Substitutions in a nanobody designed against an antibiotic biosynthesis monooxygenase

A lysine on a strand of the target, flanked by helices bearing histidine and phenylalanine side chains, marked the site studied here. The target was an antibiotic biosynthesis monooxygenase from Gammaproteobacteria, possibly one domain of it. All structures and binding outcomes were computed rather than measured.

Target sequence: MFIVTVVFEIKPEKLQNFMTEMLLQADNSLLLEPDCHQFDVCQETDEPNRVFLYEVYSNEPAFQVHLASEHFATFSAHTHEWINEKTVNTWLRS

Starting nanobody sequence: QVQLVESGGGSVQAGGSLRLSCAASGTISDLYAVGWFRQAPGKEREGVAALRVKGGSTYYADSVKGRFTVSLDNAKNTVYLQMNSLKPEDTALYYCAATSFKVTSPNVFLAFDYWGQGTQVTVSA

The two are predicted to dock like this:
């Protein structure tokens, strides 16, 4: 399994709007991508504007399909102005 | 919203050159990074070249190093990909890409969130 972790730093005044879009994107990935097996959306306990994603794909090509999807493009278009920064890491699940 | 429109694709013989252009709807100097990806038939989309807007650092896939050059013209609000010494293996749909916020990742080509519709490049033997 190919694991992707993401941390977003979100503008506090846009956090509610971002969370609405992020949860919709998570649902779309699980519904529309056969090789997306898990998509968790979390908020840091003391810093709710830090949003953590835990994503599970069959392999790296499956993650590339995710990045190329229309629902990811829609998410990006709606949210880009609300994001201060994003950190991405990739892992292989042993 | 950042909208990206590619142009300059076409057909060329091996050894030839093409320059791709990408127009952005917003101010391109406000972007964090811009770049180019390609997808050949039956293959995954792959990163080709990237440029950090601030500072001008460039990154290239090994398969294109020394042959391709990414550049930015702020006055024209345009990103370019100069492709020299083209090979049949360079045949693909080429996409402009961008991100408007800071991204940290182990691979620079994971930094991009926006994509154009693509422009076709065909290189004949």

Numbering was sequential along each chain, not by an antibody scheme. Every substitution fell in the nanobody's CDR3 loop, which ran alongside the target strand containing that lysine, K86, and reached the helical residues F63, S76 and H80. Each mutant was made from the running best, initially the starting design, and compared with it.

1. For the L110I+D113H mutant, predicted affinity declined sharply. Binder L110 had rested against target F63, and D113 had formed a salt bridge with target K86. Histidine cannot supply that negative charge, and isoleucine branches closer to the backbone than leucine. No reliable pose emerged, and neither substitution could be blamed alone.

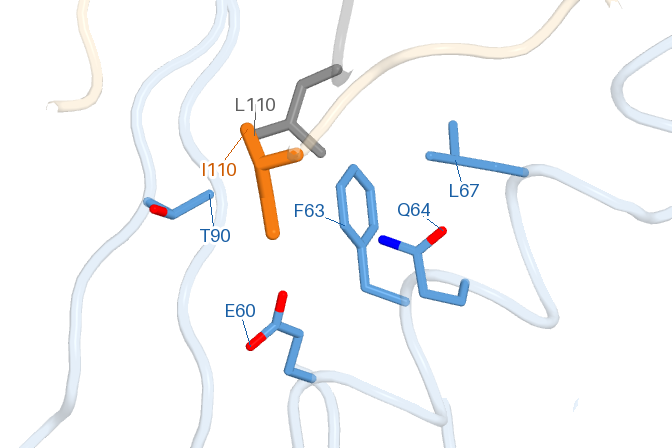
L110I near target F63, L67 and T90, with the old side chain gray, the new one orange and target residues blue. Only one of the repeated predictions is pictured each time, with dashes for its possible hydrogen bonds; the discussion ignores those that don't recur across predictions.

2. T104Y+D113T appeared to impair binding severely in the prediction. Binder T104 had lain against target T87 while its backbone hydrogen-bonded to K86 and V88, as paired strands do. A bulky tyrosine may have disturbed this pairing, while threonine at 113 removed the charge facing K86. The complex could not be placed with confidence.

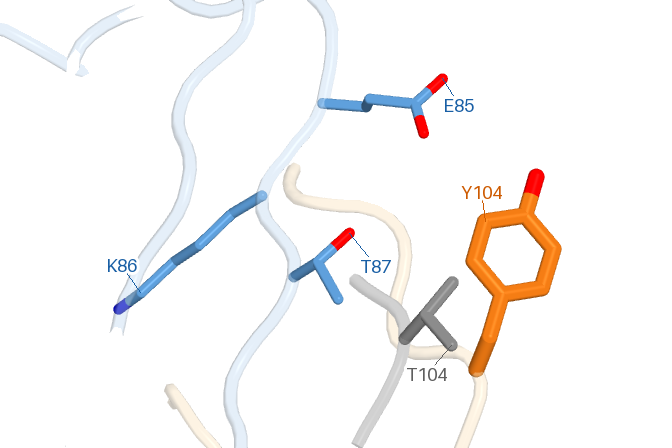
T104Y beside target E85, K86 and T87, with the mutant laid onto the earlier pose.

3. Here F101L+F112L greatly lowered predicted binding. Binder F101 had nestled among target H80, I83 and K86, whereas F112 only grazed target F72. Leucine keeps the hydrophobicity but lacks the broad, flat ring, which may have mattered at either position. No dependable pose was obtained.

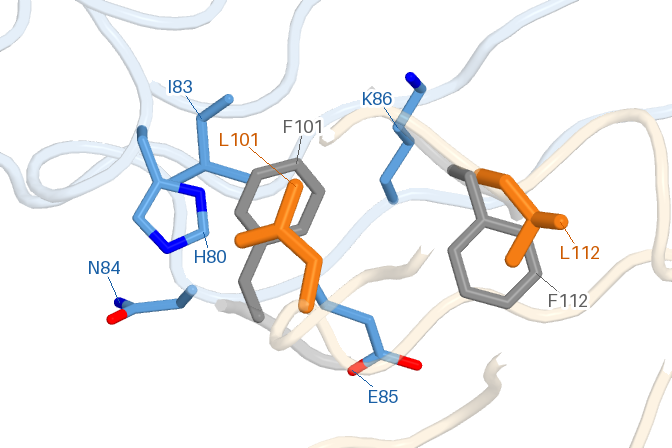
F101L+F112L, with target H80, I83 and K86 among the residues drawn.

4. The K102Y+Y114L mutant was expected to bind far less tightly than the running best. Binder K102 had leaned on target E85 and shared a backbone hydrogen bond with K86; Y114 had touched and hydrogen-bonded to target S76 and H80. The pair removed both a positive charge beside E85 and a hydrogen-bonding ring, and left the pose uncertain.

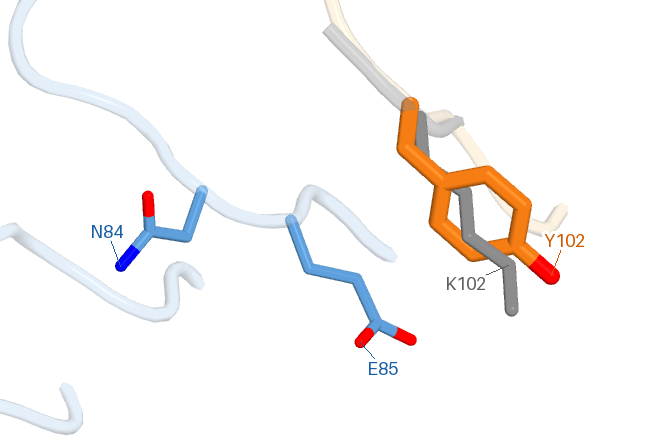
K102Y beside target N84 and E85.

5. With F101D+L110Y, predicted affinity declined. Binder D101 hydrogen-bonded to target H80 but gave up the ring's packing against H80, I83 and K86. Y110 kept the contact with target F63, reached T90 and hydrogen-bonded to E60. Elsewhere, the salt bridge from binder D113 to K86 disappeared. The new polar contacts apparently did not repay these losses.

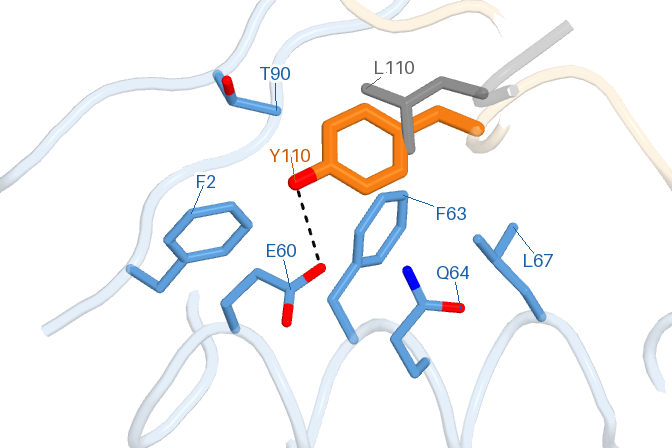
L110Y among target E60, F63, Q64, L67 and T90.

6. S105W+D113F appeared to weaken modelled binding drastically. Binder S105 had just brushed target V88, and tryptophan demanded much more room beside that strand. Phenylalanine at 113 could not replace the salt bridge to target K86. With no trustworthy pose, crowding and charge loss both remained plausible causes.

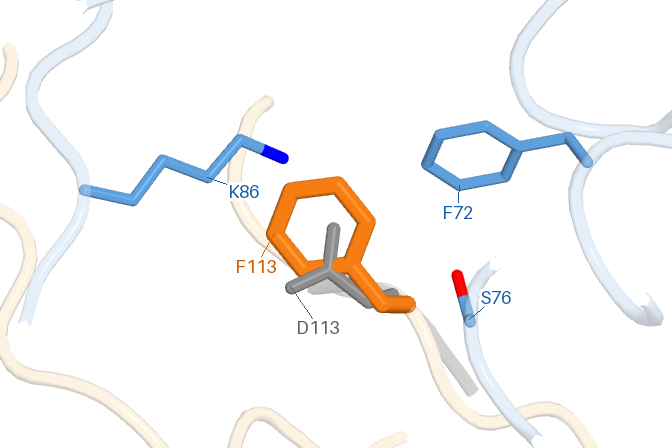
D113F near target F72, S76 and K86, with the mutant superimposed on the earlier pose.

7. Here S100N+P106T lowered predicted binding. Binder N100 skimmed target H80 as serine had. P106 had lightly touched target V88, N89 and T90, while threonine grazed only V88. Such small contact changes explained little, although losing proline may have loosened the loop.

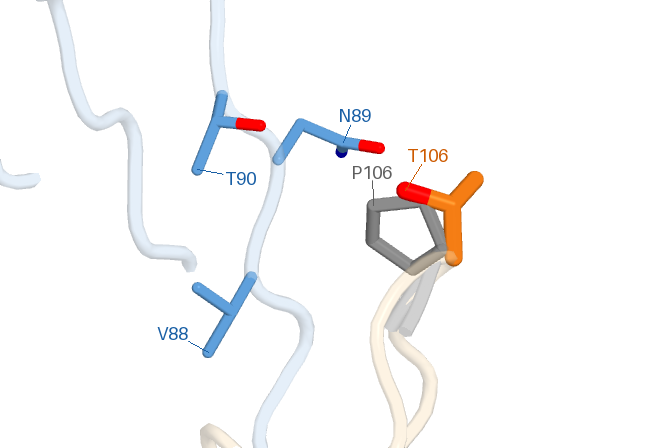
P106T beside target V88, N89 and T90.

8. The S100P+Y114L mutant was predicted to bind more tightly and became the running best. Binder P100 pressed against target H80, which serine had scarcely reached, and may also have stiffened the loop. L114 lost tyrosine's hydrogen bonds but stayed against target S76 and H80, and binder K102 gained a salt bridge with target E85. Y114L had also appeared in mutant 4, so its effect evidently could not be judged apart from its partner.

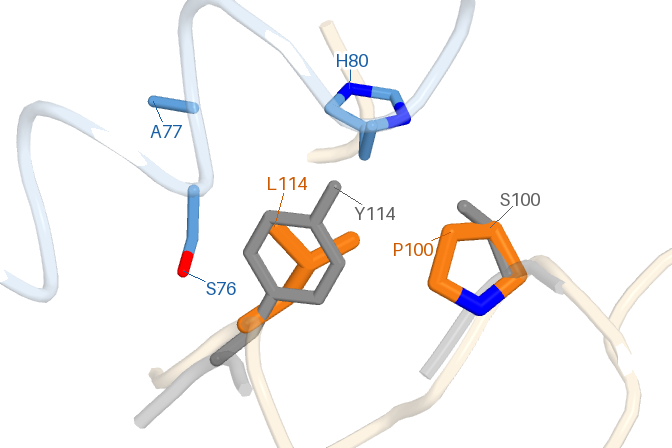
S100P+Y114L beside target S76, A77 and H80.

9. For A111G+L114F, predicted affinity improved, and both substitutions were carried forward. Neither alanine nor glycine at 111 made steady target contact. Binder F114 extended leucine's coverage of target S76 and H80 to A77, suggesting that a flat ring suited this helix face. Binder D113 gained contact with target F72, while binder Q1 left A77. Glycine's backbone freedom may also have contributed.

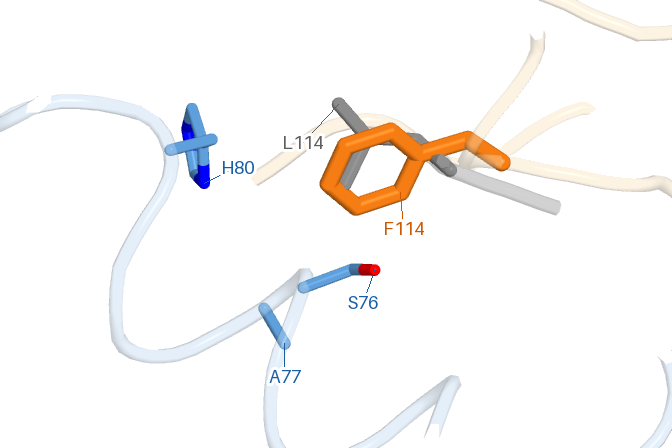
L114F against target S76, A77 and H80.

10. F101W+L110P appeared to impair predicted binding heavily. Tryptophan may have been too large for the space binder F101 filled among target H80, I83 and K86. L110 by then only skirted target F63, V88 and T90, but proline could have distorted the loop backbone. No convincing pose was found to distinguish these explanations.

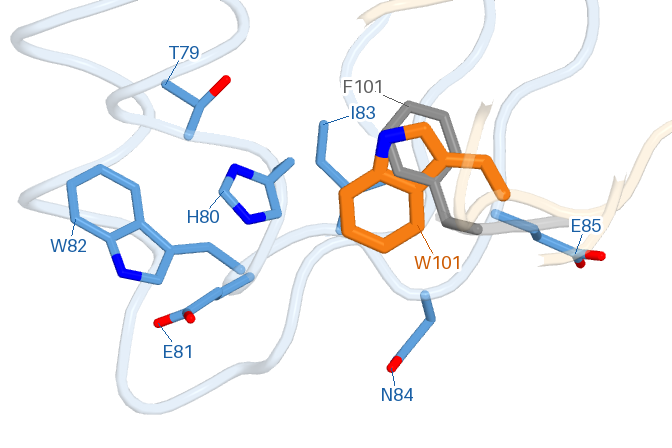
F101W near target H80, I83 and E85, with the mutant laid onto the earlier pose.

11. Here F101Y+F114Y lowered predicted binding by a large margin. Binder Y101 kept phenylalanine's contacts with target H80, I83 and K86. Y114 retained its packing and added hydrogen bonds to H80 and the S76 backbone. Binder S105 gained a hydrogen bond to the target V88 backbone, and D113 lost contact with target F72. These contacts did not account for so large a drop.

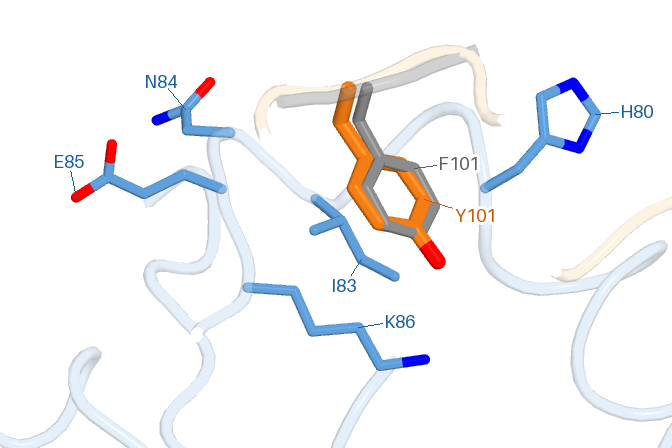
F101Y among target H80, I83, E85 and K86.

12. The D113Q+F114Y mutant was expected to bind much more weakly than the running best. Binder Q113 exchanged the K86 salt bridge and F72 contact for a hydrogen bond to target S76. Y114 merely grazed S76, leaving A77 and H80. Binder V103, T104 and framework E44 also lost packing against target K86, T87 and P61, respectively, suggesting that the whole interface had loosened.

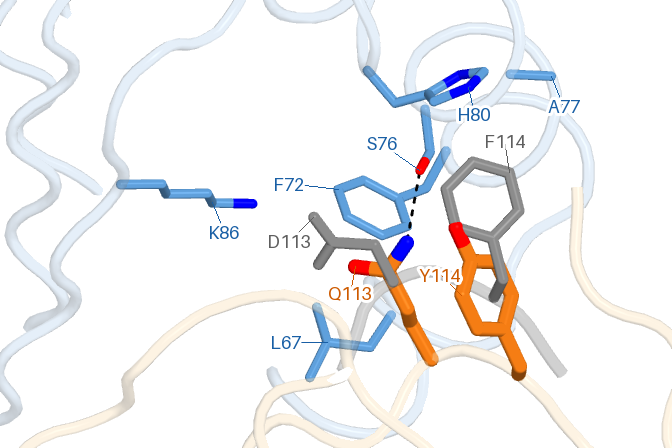
D113Q+F114Y near target F72, S76, A77, H80 and K86.

13. For K102N+S105W, computed affinity fell steeply. Asparagine, short and neutral, could not preserve the salt bridge from binder K102 to target E85. Tryptophan replaced a serine that now sat directly against target V88, perhaps crowding the strand. The pose was unresolved.

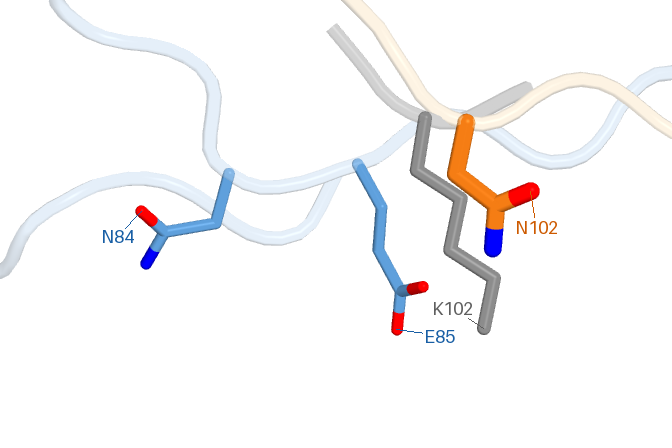
K102N beside target N84 and E85, with the mutant superimposed on the earlier pose.

14. S105F+P106R appeared to damage predicted binding badly. Binder S105 had fitted against target V88, and P106 had lightly touched V88 and N89. Both replacements were much larger, and arginine also removed proline's backbone constraint. As with the other mutants carrying a ring at 105, no reliable pose formed.

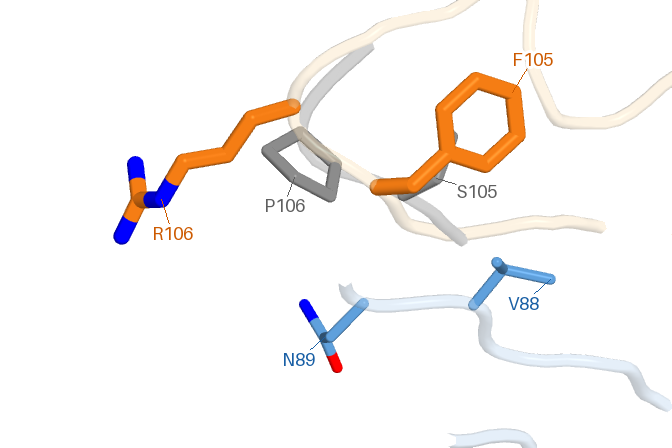
S105F+P106R beside target V88 and N89.

15. Here P100R+F101L sharply reduced predicted binding. Binder P100 and F101 had both contacted target H80, with F101 also reaching I83 and K86. A long, charged arginine and a leucine plausibly failed to reproduce the compact surface of these neighbouring rings, though no credible pose was available to confirm it.

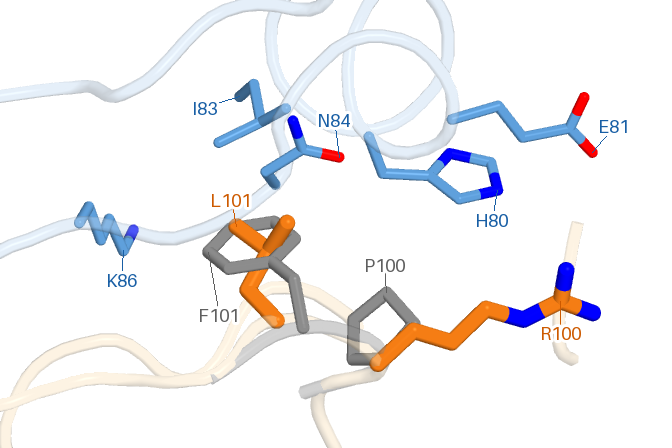
P100R+F101L near target H80, I83 and K86.

16. The D113N+F114T mutant was predicted to bind far less tightly than the running best. Binder N113 touched target F72 and S76 but, being neutral, lost the K86 salt bridge. T114 made no steady contact, probably being too short to cover S76, A77 and H80. Binder V103 also left K86, and a new hydrogen bond from binder S105 to the target V88 backbone did not compensate.

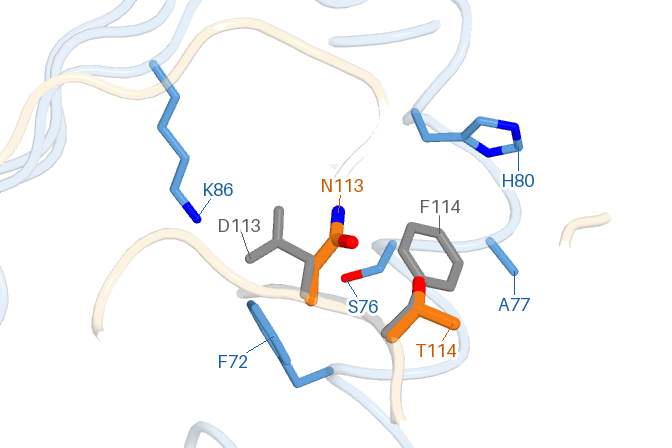
D113N+F114T near target F72, S76, A77, H80 and K86.

17. With T99V+F101Y, predicted affinity improved, and this mutant became the running best. Position 99 made no steady target contact before or after. Binder Y101 added target E85 to the contacts with H80, I83 and K86. In the framework, Q1 engaged target A77 and H80, and R45 hydrogen-bonded to target Q64; D113 lost contact with F72. Since F101Y had also been in mutant 11, its value apparently depended on context, perhaps on valine shaping the loop or on phenylalanine remaining at 114.

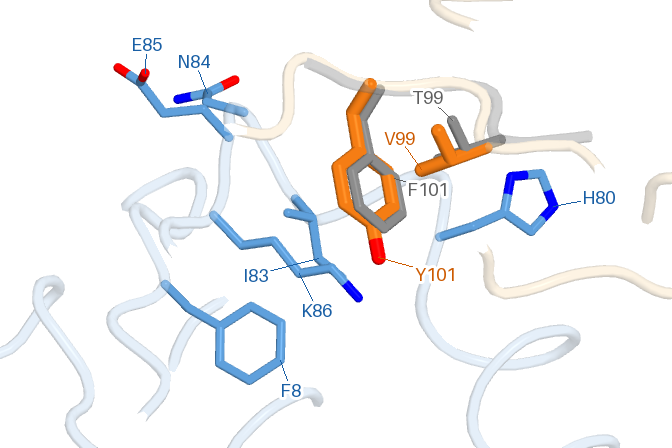
T99V+F101Y, with target H80, I83, E85 and K86 among the residues drawn.

Mutant 17 was the best design overall, with a confidently modelled interface and far better predicted binding than the start. Its net substitutions were T99V+S100P+F101Y+A111G+Y114F.

Final sequence: QVQLVESGGGSVQAGGSLRLSCAASGTISDLYAVGWFRQAPGKEREGVAALRVKGGSTYYADSVKGRFTVSLDNAKNTVYLQMNSLKPEDTALYYCAAVPYKVTSPNVFLGFDFWGQGTQVTVSA

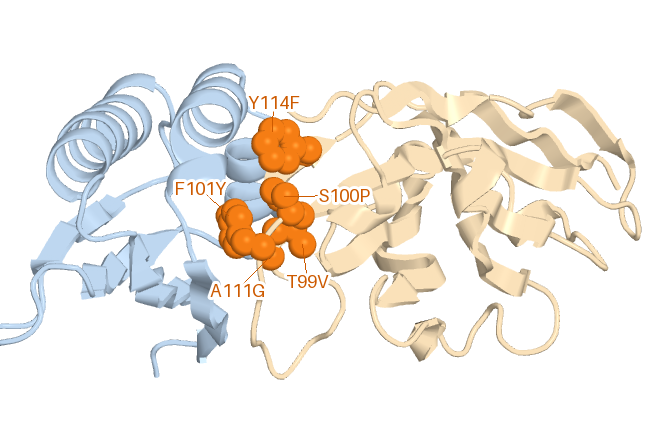
The final complex, with the target pale blue, the binder pale orange and side chains differing from the start as orange spheres.

The predictions favored a binder that paired its backbone with target K86 and V88, through positions 102 and 104, and enclosed target H80. Around that histidine they favored proline at 100, phenylalanine or tyrosine at 101, and a nonpolar side chain at 114, with phenylalanine in the best designs. They also favored complementary charges: aspartate at 113 facing target K86, and lysine at 102 beside target E85. Every mutant that replaced either fared far worse.

Along the target strand, the predictions favored keeping threonine at 104, serine at 105 and proline at 106, with leucine nearby at 110. Changes to avoid included bulky rings at 104 or 105, leucine, aspartate or tryptophan at 101, and threonine at 114. Extra hydrogen bonds did not by themselves improve predicted binding. Because all substitutions were tested in pairs, each positional preference remained an inference.